The binder covers a broad, largely hydrophobic surface of the major NAD(P)H-flavin oxidoreductase from Gammaproteobacteria, made of several β-strands and the helices and loops around them. It starts with 75 residues, lays two strands of its own alongside the target's, and rests two helices nearby. All structures and outcomes here are model predictions, so experiments might show something different.

Target sequence, possibly one domain of the protein: MTHPIIADLESRYTAKAYDPSKRISAADLEVIYQAIRLSASSINSQPWKFIVIESDEAKQRLHDTFANKHQFNQPHAKSASHTILFAYNPNYTKDLYKKVVDAEVTSGHLPADMYDTMLNGAYGFAEANTDENGFNGNWTRSQTYLALGNTLHVLARLGIDSTTMEGVVLS

Starting binder: QEEEFDDEDDGVRILWDDDDPDEKYRLIMIFLGFDDDDDDDDDEKFIEFVAALLEDDEELTLKEMVELLLERISQ

A model of the two together, with the target as the first chain:
């Protein structure tokens, strides 16, 4: 008898052979997007953005733009692919971190008397990873991999197939 | 009469946009949800395009990234 967490993680390996979800519903997409937003990052820095390509809307827009029959639309009328691109900010600044700390105070998640401690103290972790030119992309890229890991787990929990591809900094 | 296409809204959006349009980013990940039935050629071309984009160390604003993605999807 397998704990549900382990069963979910095992499904990344085997569930695609049984009944992998081929289509992502609007309800599942909403769950995925909110779960990605809740991904952990060092100092809650969130030095990322997520770009979604929604193939149904893209295909419909491209179809409306081209007057002739489009092979793009016909062969892929049923392929509802969704792509999520992960982007990291290689020059994460204290001003950007200030926005995070401001929001935490405003939301009530950080006491106002902890503002200076968080802003000036915790940002030290970013400073330790920032070179003389202001580049900290190795650190911010690492945070974005945490979001990828969280996303893969969420998809496994939802029974959704996924393919990942890493860019120029394949390691 | 030349027509203008409204080309920025469909199918590509940034989750939780912020107000910093001049910030620049690098891509590191492509994540595909897909239907197995009939998508080999277009998925392969899209993967090749994004791989070429990801091999670039170029820093792009989110608007520039979206514009490049929309251009490539149309091919």
């Amino acid at each position: 008898m397998t704990h549900p967490i382990i069963a979910d993680l095992e499904s990344r390996y085997t569930a695609k052979a049984y009944d992998p979800s081929k289509r992502i519903s609007a309800a599942d997409l909403e769950v995925i997007y909110q779960a990605i937003r809740l991904s952990a990052s060092s100092i809650n820095s969130q030095p990322w953005k997520f770009i979604v390509i929604e193939s149904d809307e893209a295909k419909q827009r491209l179809h409306d733009t081209f007057a002739n029959k489009h092979q793009f639309n016909q062969p892929h009328a049923k392929s509802a692919s969704h792509t999520i691109l992960f982007a990291y900010n290689p020059n994460y600044t204290k001003d950007l971190y200030k926005k995070v700390v401001d929001a935490e105070v405003t939301s009530g998640h950080l006491p106002a008397d902890m503002y200076d401690t968080m802003l000036n103290g915790a940002y030290g972790f970013a400073e330790a990873n920032t070179d003389e030119n202001g580049f900290n992309g190795n650190w911010t890229r690492s945070q974005t991999y945490l979001a990828l890991g969280n996303t893969l787990h969420v998809l496994a929990r939802l029974g959704i197939d996924s393919t990942t591809m890493e860019g120029v900094v394949l390691s | 009469q030349e027509e203008e296409f409204d080309d920025e809204d469909d199918g590509v959006r940034i989750l939780w946009d912020d107000d910093d349009p001049d910030e620049k980013y690098r891509l590191i990940m492509i994540f595909l949800g897909f239907d197995d039935d009939d998508d080999d050629d277009d998925d392969e071309k899209f993967i090749e395009f994004v791989a070429a984009l990801l091999e670039d160390d170029e820093e792009l604003t989110l608007k520039e990234m979206v514009e490049l993605l929309l251009e490539r999807i149309s091919q």

Each step is compared with the reference, the best design up to that point.

## Step 1

Does p.Asp10Tyr + p.Leu15Ile + p.Met29Val weaken or strengthen binding? The prediction is that it weakens it, so the reference stays. In the reference, binder loop residue Asp10 forms a salt bridge with target Arg61, binder Leu15 lies against target Tyr33, Phe50 and Val52, and binder Met29 reaches target Phe86, Tyr145 and Leu148. Tyrosine removes a charge and valine shortens a hydrophobic reach, but the variant cannot be placed reliably, leaving the cause open.

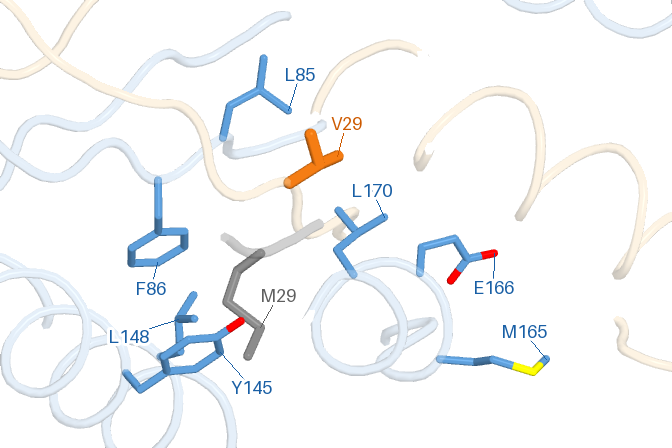
Binder p.Met29Val near target Phe86, Tyr145 and Leu148, with the old side chain gray, the new one orange and target residues blue. Here and below, any dashes link polar atoms that lie close in one sampled model; some don't hold up in repeat predictions, and the text doesn't count them.

## Step 2

Is binding increased, decreased or unchanged by p.Arg13Met + p.Lys24Val + p.Glu55Leu? It is predicted to be greatly decreased, and the set is dropped. Arg13, on the binder's first strand, makes a salt bridge with target Glu54 that methionine cannot form. Binder Lys24 only grazes the target, and binder Glu55 has no lasting contact. The salt bridge is a plausible loss, though the variant has no dependable pose to check.

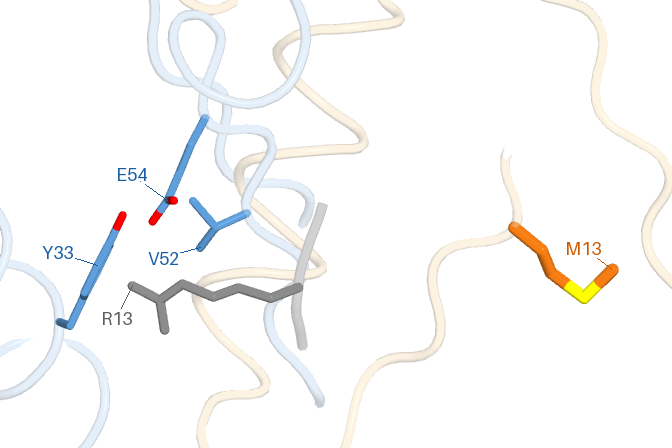
Binder p.Arg13Met, laid onto the earlier pose, with target Tyr33, Val52 and Glu54.

## Step 3

Which label fits p.Gly11His + p.Glu23Asp + p.Ile28Lys + p.Met29Phe: beneficial, detrimental or neutral? Detrimental, by prediction, so none is kept. In the reference, binder Gly11 hydrogen-bonds to the backbone of target Glu54, and binder Glu23 to target Asn89. On the binder's second strand, Ile28 and Met29 both meet target Phe86 and Tyr145. Lysine at 28 would bring a positive charge near those rings and target Arg141, which may be unfavorable, but the variant's position is too uncertain to say.

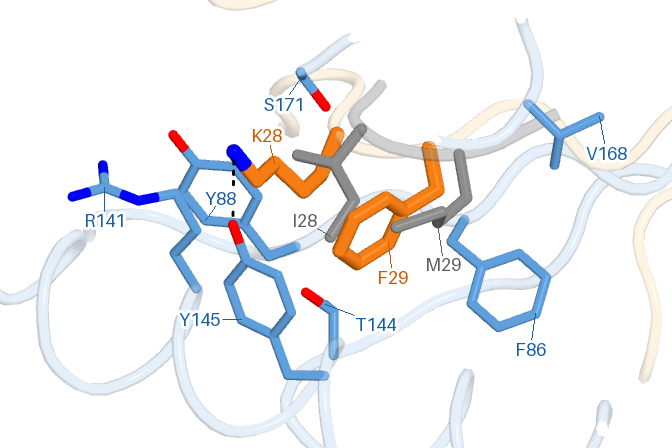
Binder p.Ile28Lys + p.Met29Phe with target Phe86, Tyr88, Arg141 and Tyr145.

## Step 4

How does p.Ile14Phe rate as a modification? Most likely harmful to predicted binding, and it is discarded. Ile14, on the binder's first strand, only brushes target Phe50 and Ile51. With phenylalanine, no trustworthy pose emerges. Perhaps the ring is too bulky here, or the strand benefits from a β-branched residue.

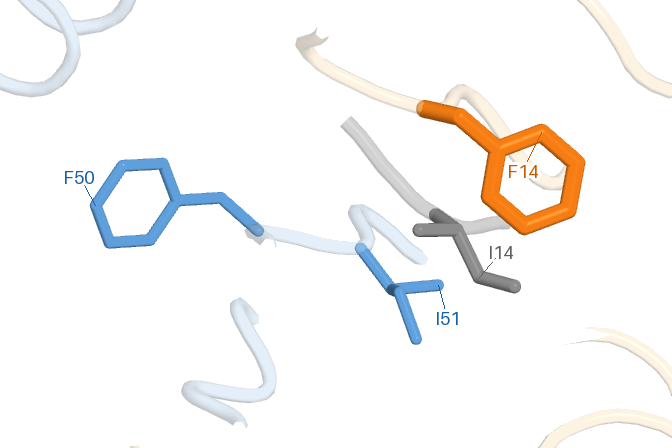
Binder p.Ile14Phe beside target Phe50 and Ile51.

## Step 5

Does p.Asp7Asn + p.Asp20Gln + p.Leu62Tyr push affinity up or down? Down, the model suggests, and the reference holds. Binder Asp7 has no regular partner, but binder Asp20 forms a salt bridge with target Lys99, and Leu62, on the binder's second helix, leans on target Lys49. Losing the charge pair or crowding the helix could each matter; the variant's unresolved placement cannot tell us which.

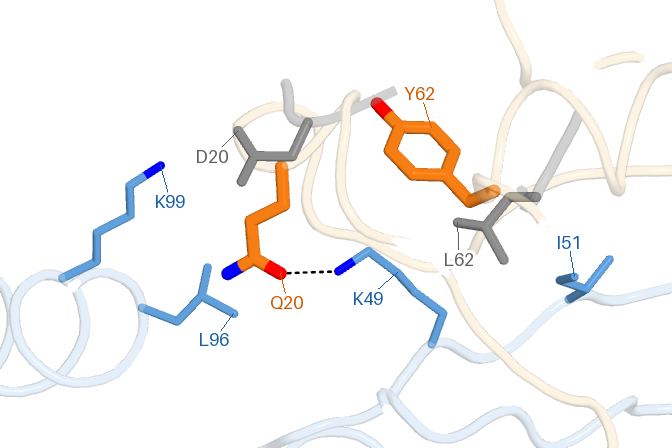
Binder p.Asp20Gln + p.Leu62Tyr with target Lys49, Ile51, Leu96 and Lys99.

## Step 6

Does p.Glu2Asp + p.Ile28Ala + p.Phe31Val + p.Ser74Ala weaken or strengthen binding? It strengthens predicted binding, and this design becomes the reference. On the binder's second strand, Ala28 stays against target Phe86 and Tyr88 but gives up isoleucine's contacts with Arg141, Thr144 and Tyr145. Binder Val31 touches target Phe86, where phenylalanine met Ile84, Leu152, Leu155 and Ser162. Both keep their backbone hydrogen bonds, while binder Asp2 and Ala74 have no steady partners. Smaller side chains may let the strand settle more comfortably, though no replacement can be credited alone.

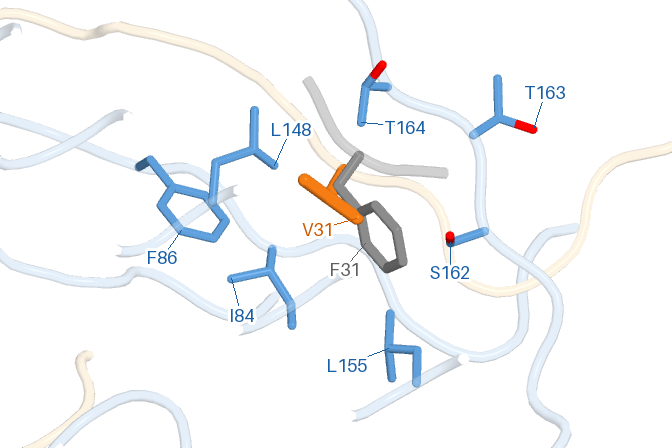
Binder p.Phe31Val with target Ile84, Phe86, Leu155 and Ser162.

## Step 7

Is binding increased, decreased or unchanged by p.Asp9Val + p.Asp20Ala + p.Phe46Leu + p.Arg72Trp? Decreased, in the model, so the reference stays. Binder Val9 removes a likely repulsion from target Glu57, but binder Ala20 loses the salt bridge to target Lys99. In the binder's first helix, position 46 swaps target Leu62 for Thr83, and binder Trp72 finds no partner. Binder Arg13 also switches from target Glu54 to Glu30. The lost charge pairs may outweigh the relief.

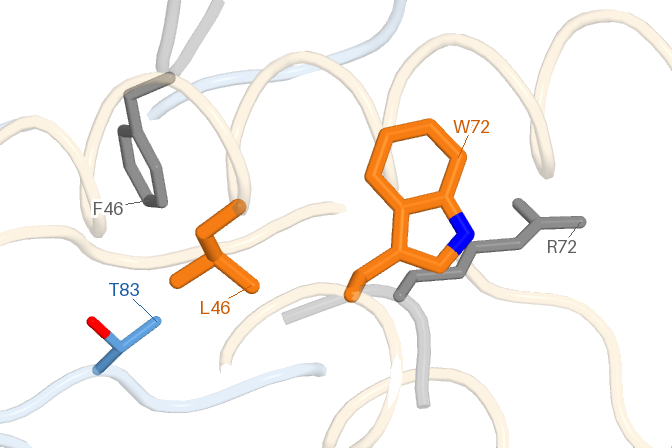
Binder p.Phe46Leu + p.Arg72Trp near target Thr83, with the old binder laid onto the new pose.

## Step 8

Is p.Trp16Asp + p.Met29Val + p.Val66Glu beneficial, detrimental or neutral? About neutral for predicted binding, and it is not carried forward. Binder loop residue 16 trades tryptophan's contacts with target Tyr33 and Gln34 for a salt bridge with Arg37 and a backbone hydrogen bond to Lys49. Binder Val29 keeps target Phe86 and Leu148, exchanging Tyr145 for Glu166, while binder Glu66 loses a faint contact with target Ile51. Gains and losses may cancel. Valine at 29, also present in step 1, is evidently tolerable in this company.

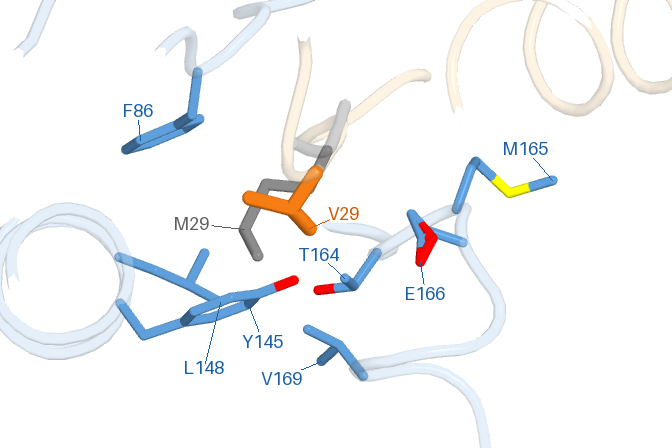
Binder p.Met29Val with target Phe86, Tyr145, Leu148 and Glu166.

## Step 9

How does p.Arg13Lys rate? Probably harmful to modelled binding, so arginine stays. Binder Lys13 keeps the backbone hydrogen bond with target Val52 but loses the salt bridge with Glu54 and the contact with Tyr33, although binder Asp10 regains its pairing with target Arg61. Charge alone seems insufficient: arginine's longer reach and flat guanidinium group, which methionine in step 2 also lacks, may suit this spot.

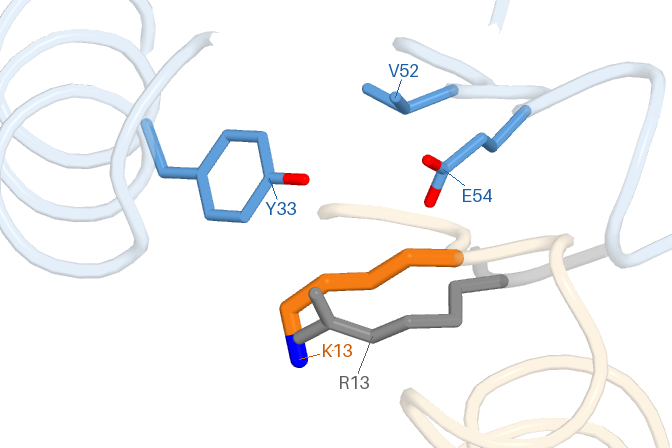
Binder p.Arg13Lys with target Tyr33, Val52 and Glu54.

## Step 10

Does p.Met65Ile move affinity up or down? Neither direction, the prediction suggests, and methionine is retained. On the binder's second helix, isoleucine still meets target Ile51 but no longer Ala87. The pose shifts, bringing binder Leu27 against target Ala87 and binder Ile73 against target Ala58, which may compensate.

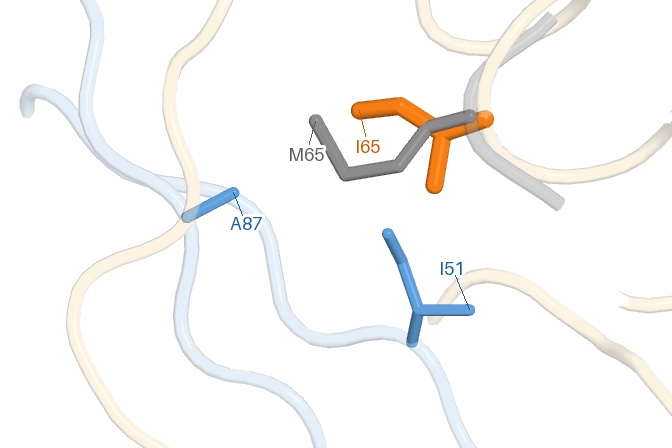
Binder p.Met65Ile with target Ile51 and Ala87.

## Step 11

Does p.Arg72Ile weaken or strengthen binding? It is expected to weaken it, and is left behind. Arg72, late in the binder's second helix, only skims target Thr65, and isoleucine makes no steady contact. Elsewhere, binder Ile73 gains target Ile53, and binder Arg13 rests less closely against target Glu54. These changes hardly explain the result; like tryptophan in step 7, isoleucine may simply leave a hydrophobic group exposed.

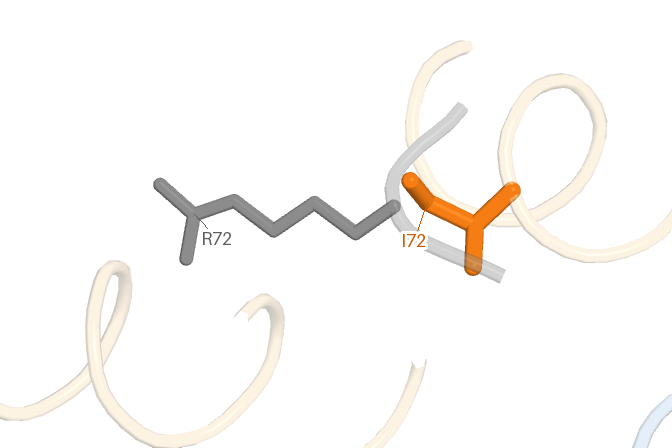
Binder p.Arg72Ile, with no target residue close enough to be drawn.

## Step 12

Is binding increased, decreased or unchanged by p.Ala28Arg + p.Asp42Asn + p.Val50Ala + p.Glu59Gln? Sharply decreased, by prediction, and all are rejected. In the reference, binder Ala28 sits against target Phe86 and Tyr88, binder Val50 meets target Met165, and binder Glu59 hydrogen-bonds to target Asn91; binder Asp42 has no steady partner. The variant has no credible pose. A long, positive side chain at 28 is again suspect, as in step 3, but neither step tests it alone.

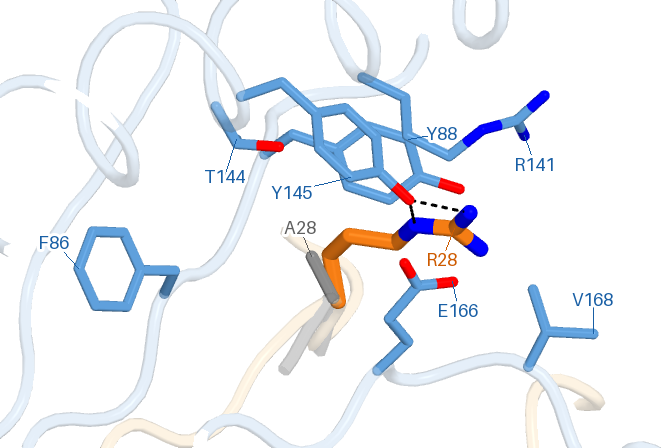
Binder p.Ala28Arg with target Phe86, Tyr88, Arg141 and Tyr145.

## Step 13

Which label fits p.Ile30Ala + p.Leu32Met + p.Gly33Leu: beneficial, detrimental or neutral? Strongly beneficial to predicted binding, making this the new reference. All lie on the binder's second strand. Ala30 lets go of target Leu85 but keeps its backbone hydrogen bond to Met165. Binder Met32 adds target Ala80 to its contact with Thr83. Where glycine had no side chain, binder Leu33 reaches target Ile24, His82 and Leu155, and adds a backbone hydrogen bond with Ser81. Filling that space and extending the strand pairing plausibly help, though the replacements are only tested together.

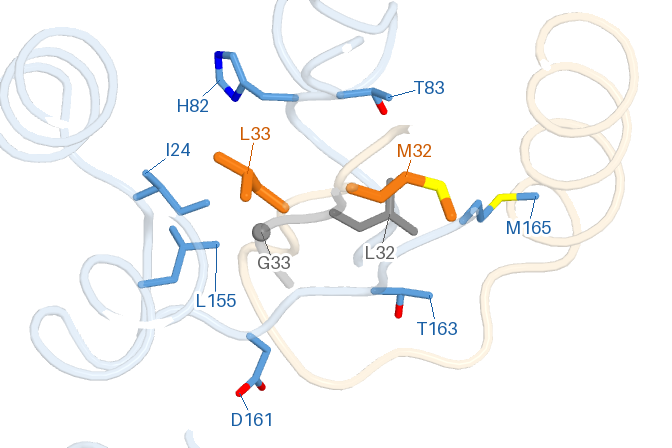
Binder p.Leu32Met + p.Gly33Leu with target Ile24, His82, Thr83 and Leu155.

## Step 14

How does p.Ile73Leu rate? Most likely beneficial to computed binding, and it joins the reference. Near the end of the binder's second helix, isoleucine makes only glancing contact with target Ile53, whereas leucine nestles against target Ala58 and Leu62. Leucine branches farther from the backbone and favors helices, which may improve the fit. Elsewhere, binder Asp36 gains a hydrogen bond to the backbone of target Asp19, while binder Asp35 loses one to target Ser81.

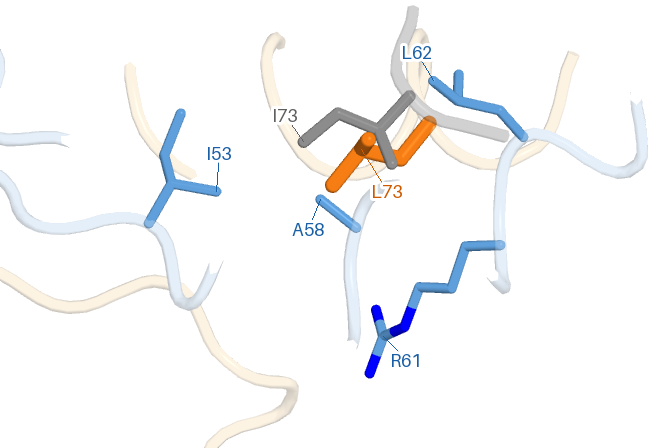
Binder p.Ile73Leu with target Ile53, Ala58 and Leu62.

## Step 15

Does p.Phe34Tyr + p.Phe49Leu + p.Leu62Ile push affinity up or down? Far down, in the prediction, so the reference stands. On the binder's second strand, Tyr34 gains a hydrogen bond to target Thr163 but loses contact with Lys78. On its first helix, Leu49 no longer reaches target Leu62, while binder Ile62 still touches target Lys49. Binder Trp16 and Phe46 also lose target Phe50 and Ser55, respectively. Looser packing may outweigh the new bond.

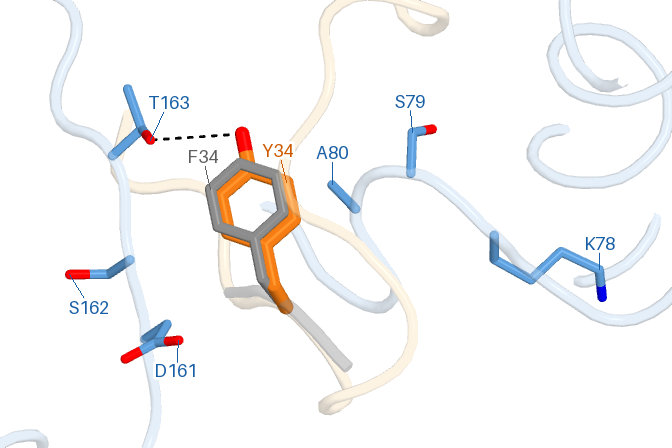
Binder p.Phe34Tyr with target Lys78, Ser79, Asp161 and Thr163.

## Step 16

Does p.Phe49Tyr weaken or strengthen binding? It weakens modelled binding, and phenylalanine stays. Like leucine in step 15, binder Tyr49 loses target Leu62, and the same contacts of binder Trp16 and Phe46 disappear. The site seems to suit a large, wholly nonpolar ring, with leucine perhaps too short and tyrosine's hydroxyl hard to accommodate.

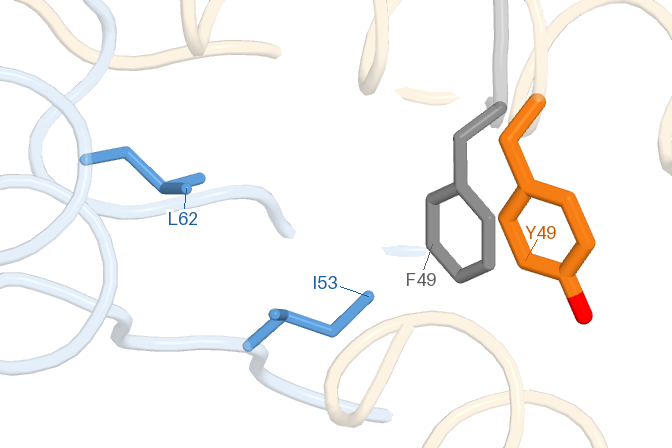
Binder p.Phe49Tyr with target Ile53 and Leu62.

## Step 17

Is binding increased, decreased or unchanged by p.Glu23Asp + p.Asp42Glu + p.Glu44Phe? Greatly decreased, the model indicates, and none is adopted. In the binder's loops, the shorter Asp23 loses the hydrogen bond to target Asn89 and nearly loses Leu96, while the longer Glu42 leaves target Lys59. Binder Phe44 finds no partner, and binder Asp20 stops resting against target Leu96 and Lys99. Both acid swaps preserve charge, so reach may matter, although the phenylalanine could also contribute.

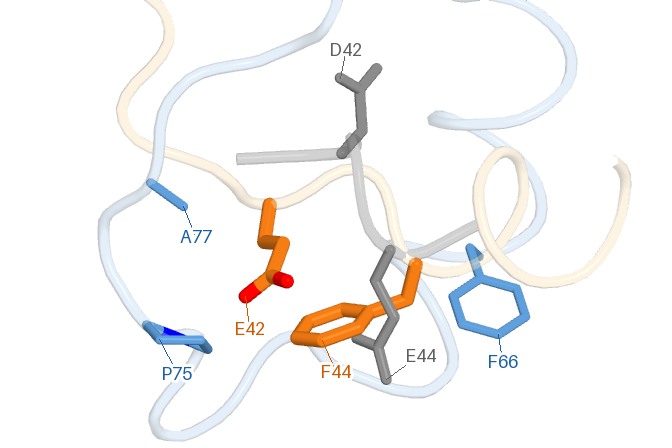
Binder p.Asp42Glu + p.Glu44Phe near target Phe66, Pro75 and Ala77, with the old binder laid onto the new pose.

## What the target wants

The best design comes from step 14 and carries p.Glu2Asp + p.Ile28Ala + p.Ile30Ala + p.Phe31Val + p.Leu32Met + p.Gly33Leu + p.Ile73Leu + p.Ser74Ala. Its predicted binding is far better than the starting binder's, and its interface is modelled with confidence.

Final binder: QDEEFDDEDDGVRILWDDDDPDEKYRLAMAVMLFDDDDDDDDDEKFIEFVAALLEDDEELTLKEMVELLLERLAQ

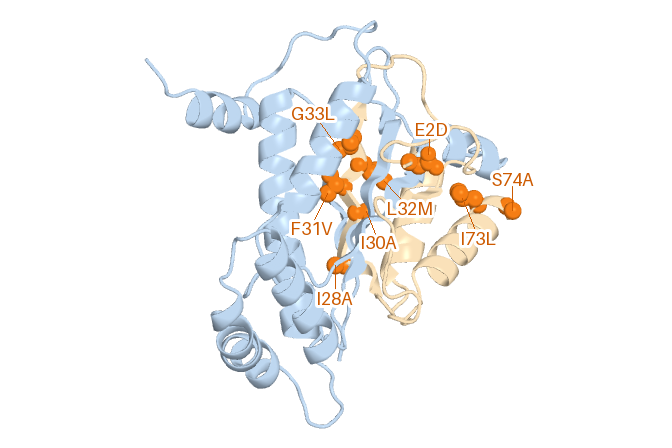
The whole final complex, with the target pale blue, the binder pale orange and side chains that differ from the start as orange spheres.

The predictions favor a binder whose residues 26 to 35 form a strand hydrogen-bonded to the target's backbone along Ser79 to Tyr88 and Asp161 to Gly167. The favored combination has small side chains at binder positions 28, 30 and 31, followed by larger hydrophobic ones: Met32, Leu33 toward target His82 and Leu155, and Phe34. Binder Leu15 and Trp16 cover target Tyr33 and Phe50.

Single replacements support binder Phe49 and Leu73 against target Leu62, isoleucine over phenylalanine at 14, and arginine at 13 and 72, though Arg13's salt bridge is absent from the final model. Grouped replacements suggest, less firmly, keeping binder Asp20 beside target Lys99 and binder Glu23 beside target Asn89.

The predictions lean against long, positive side chains at binder position 28, hydrophobic groups with nothing to touch, and assuming that similar residues are interchangeable.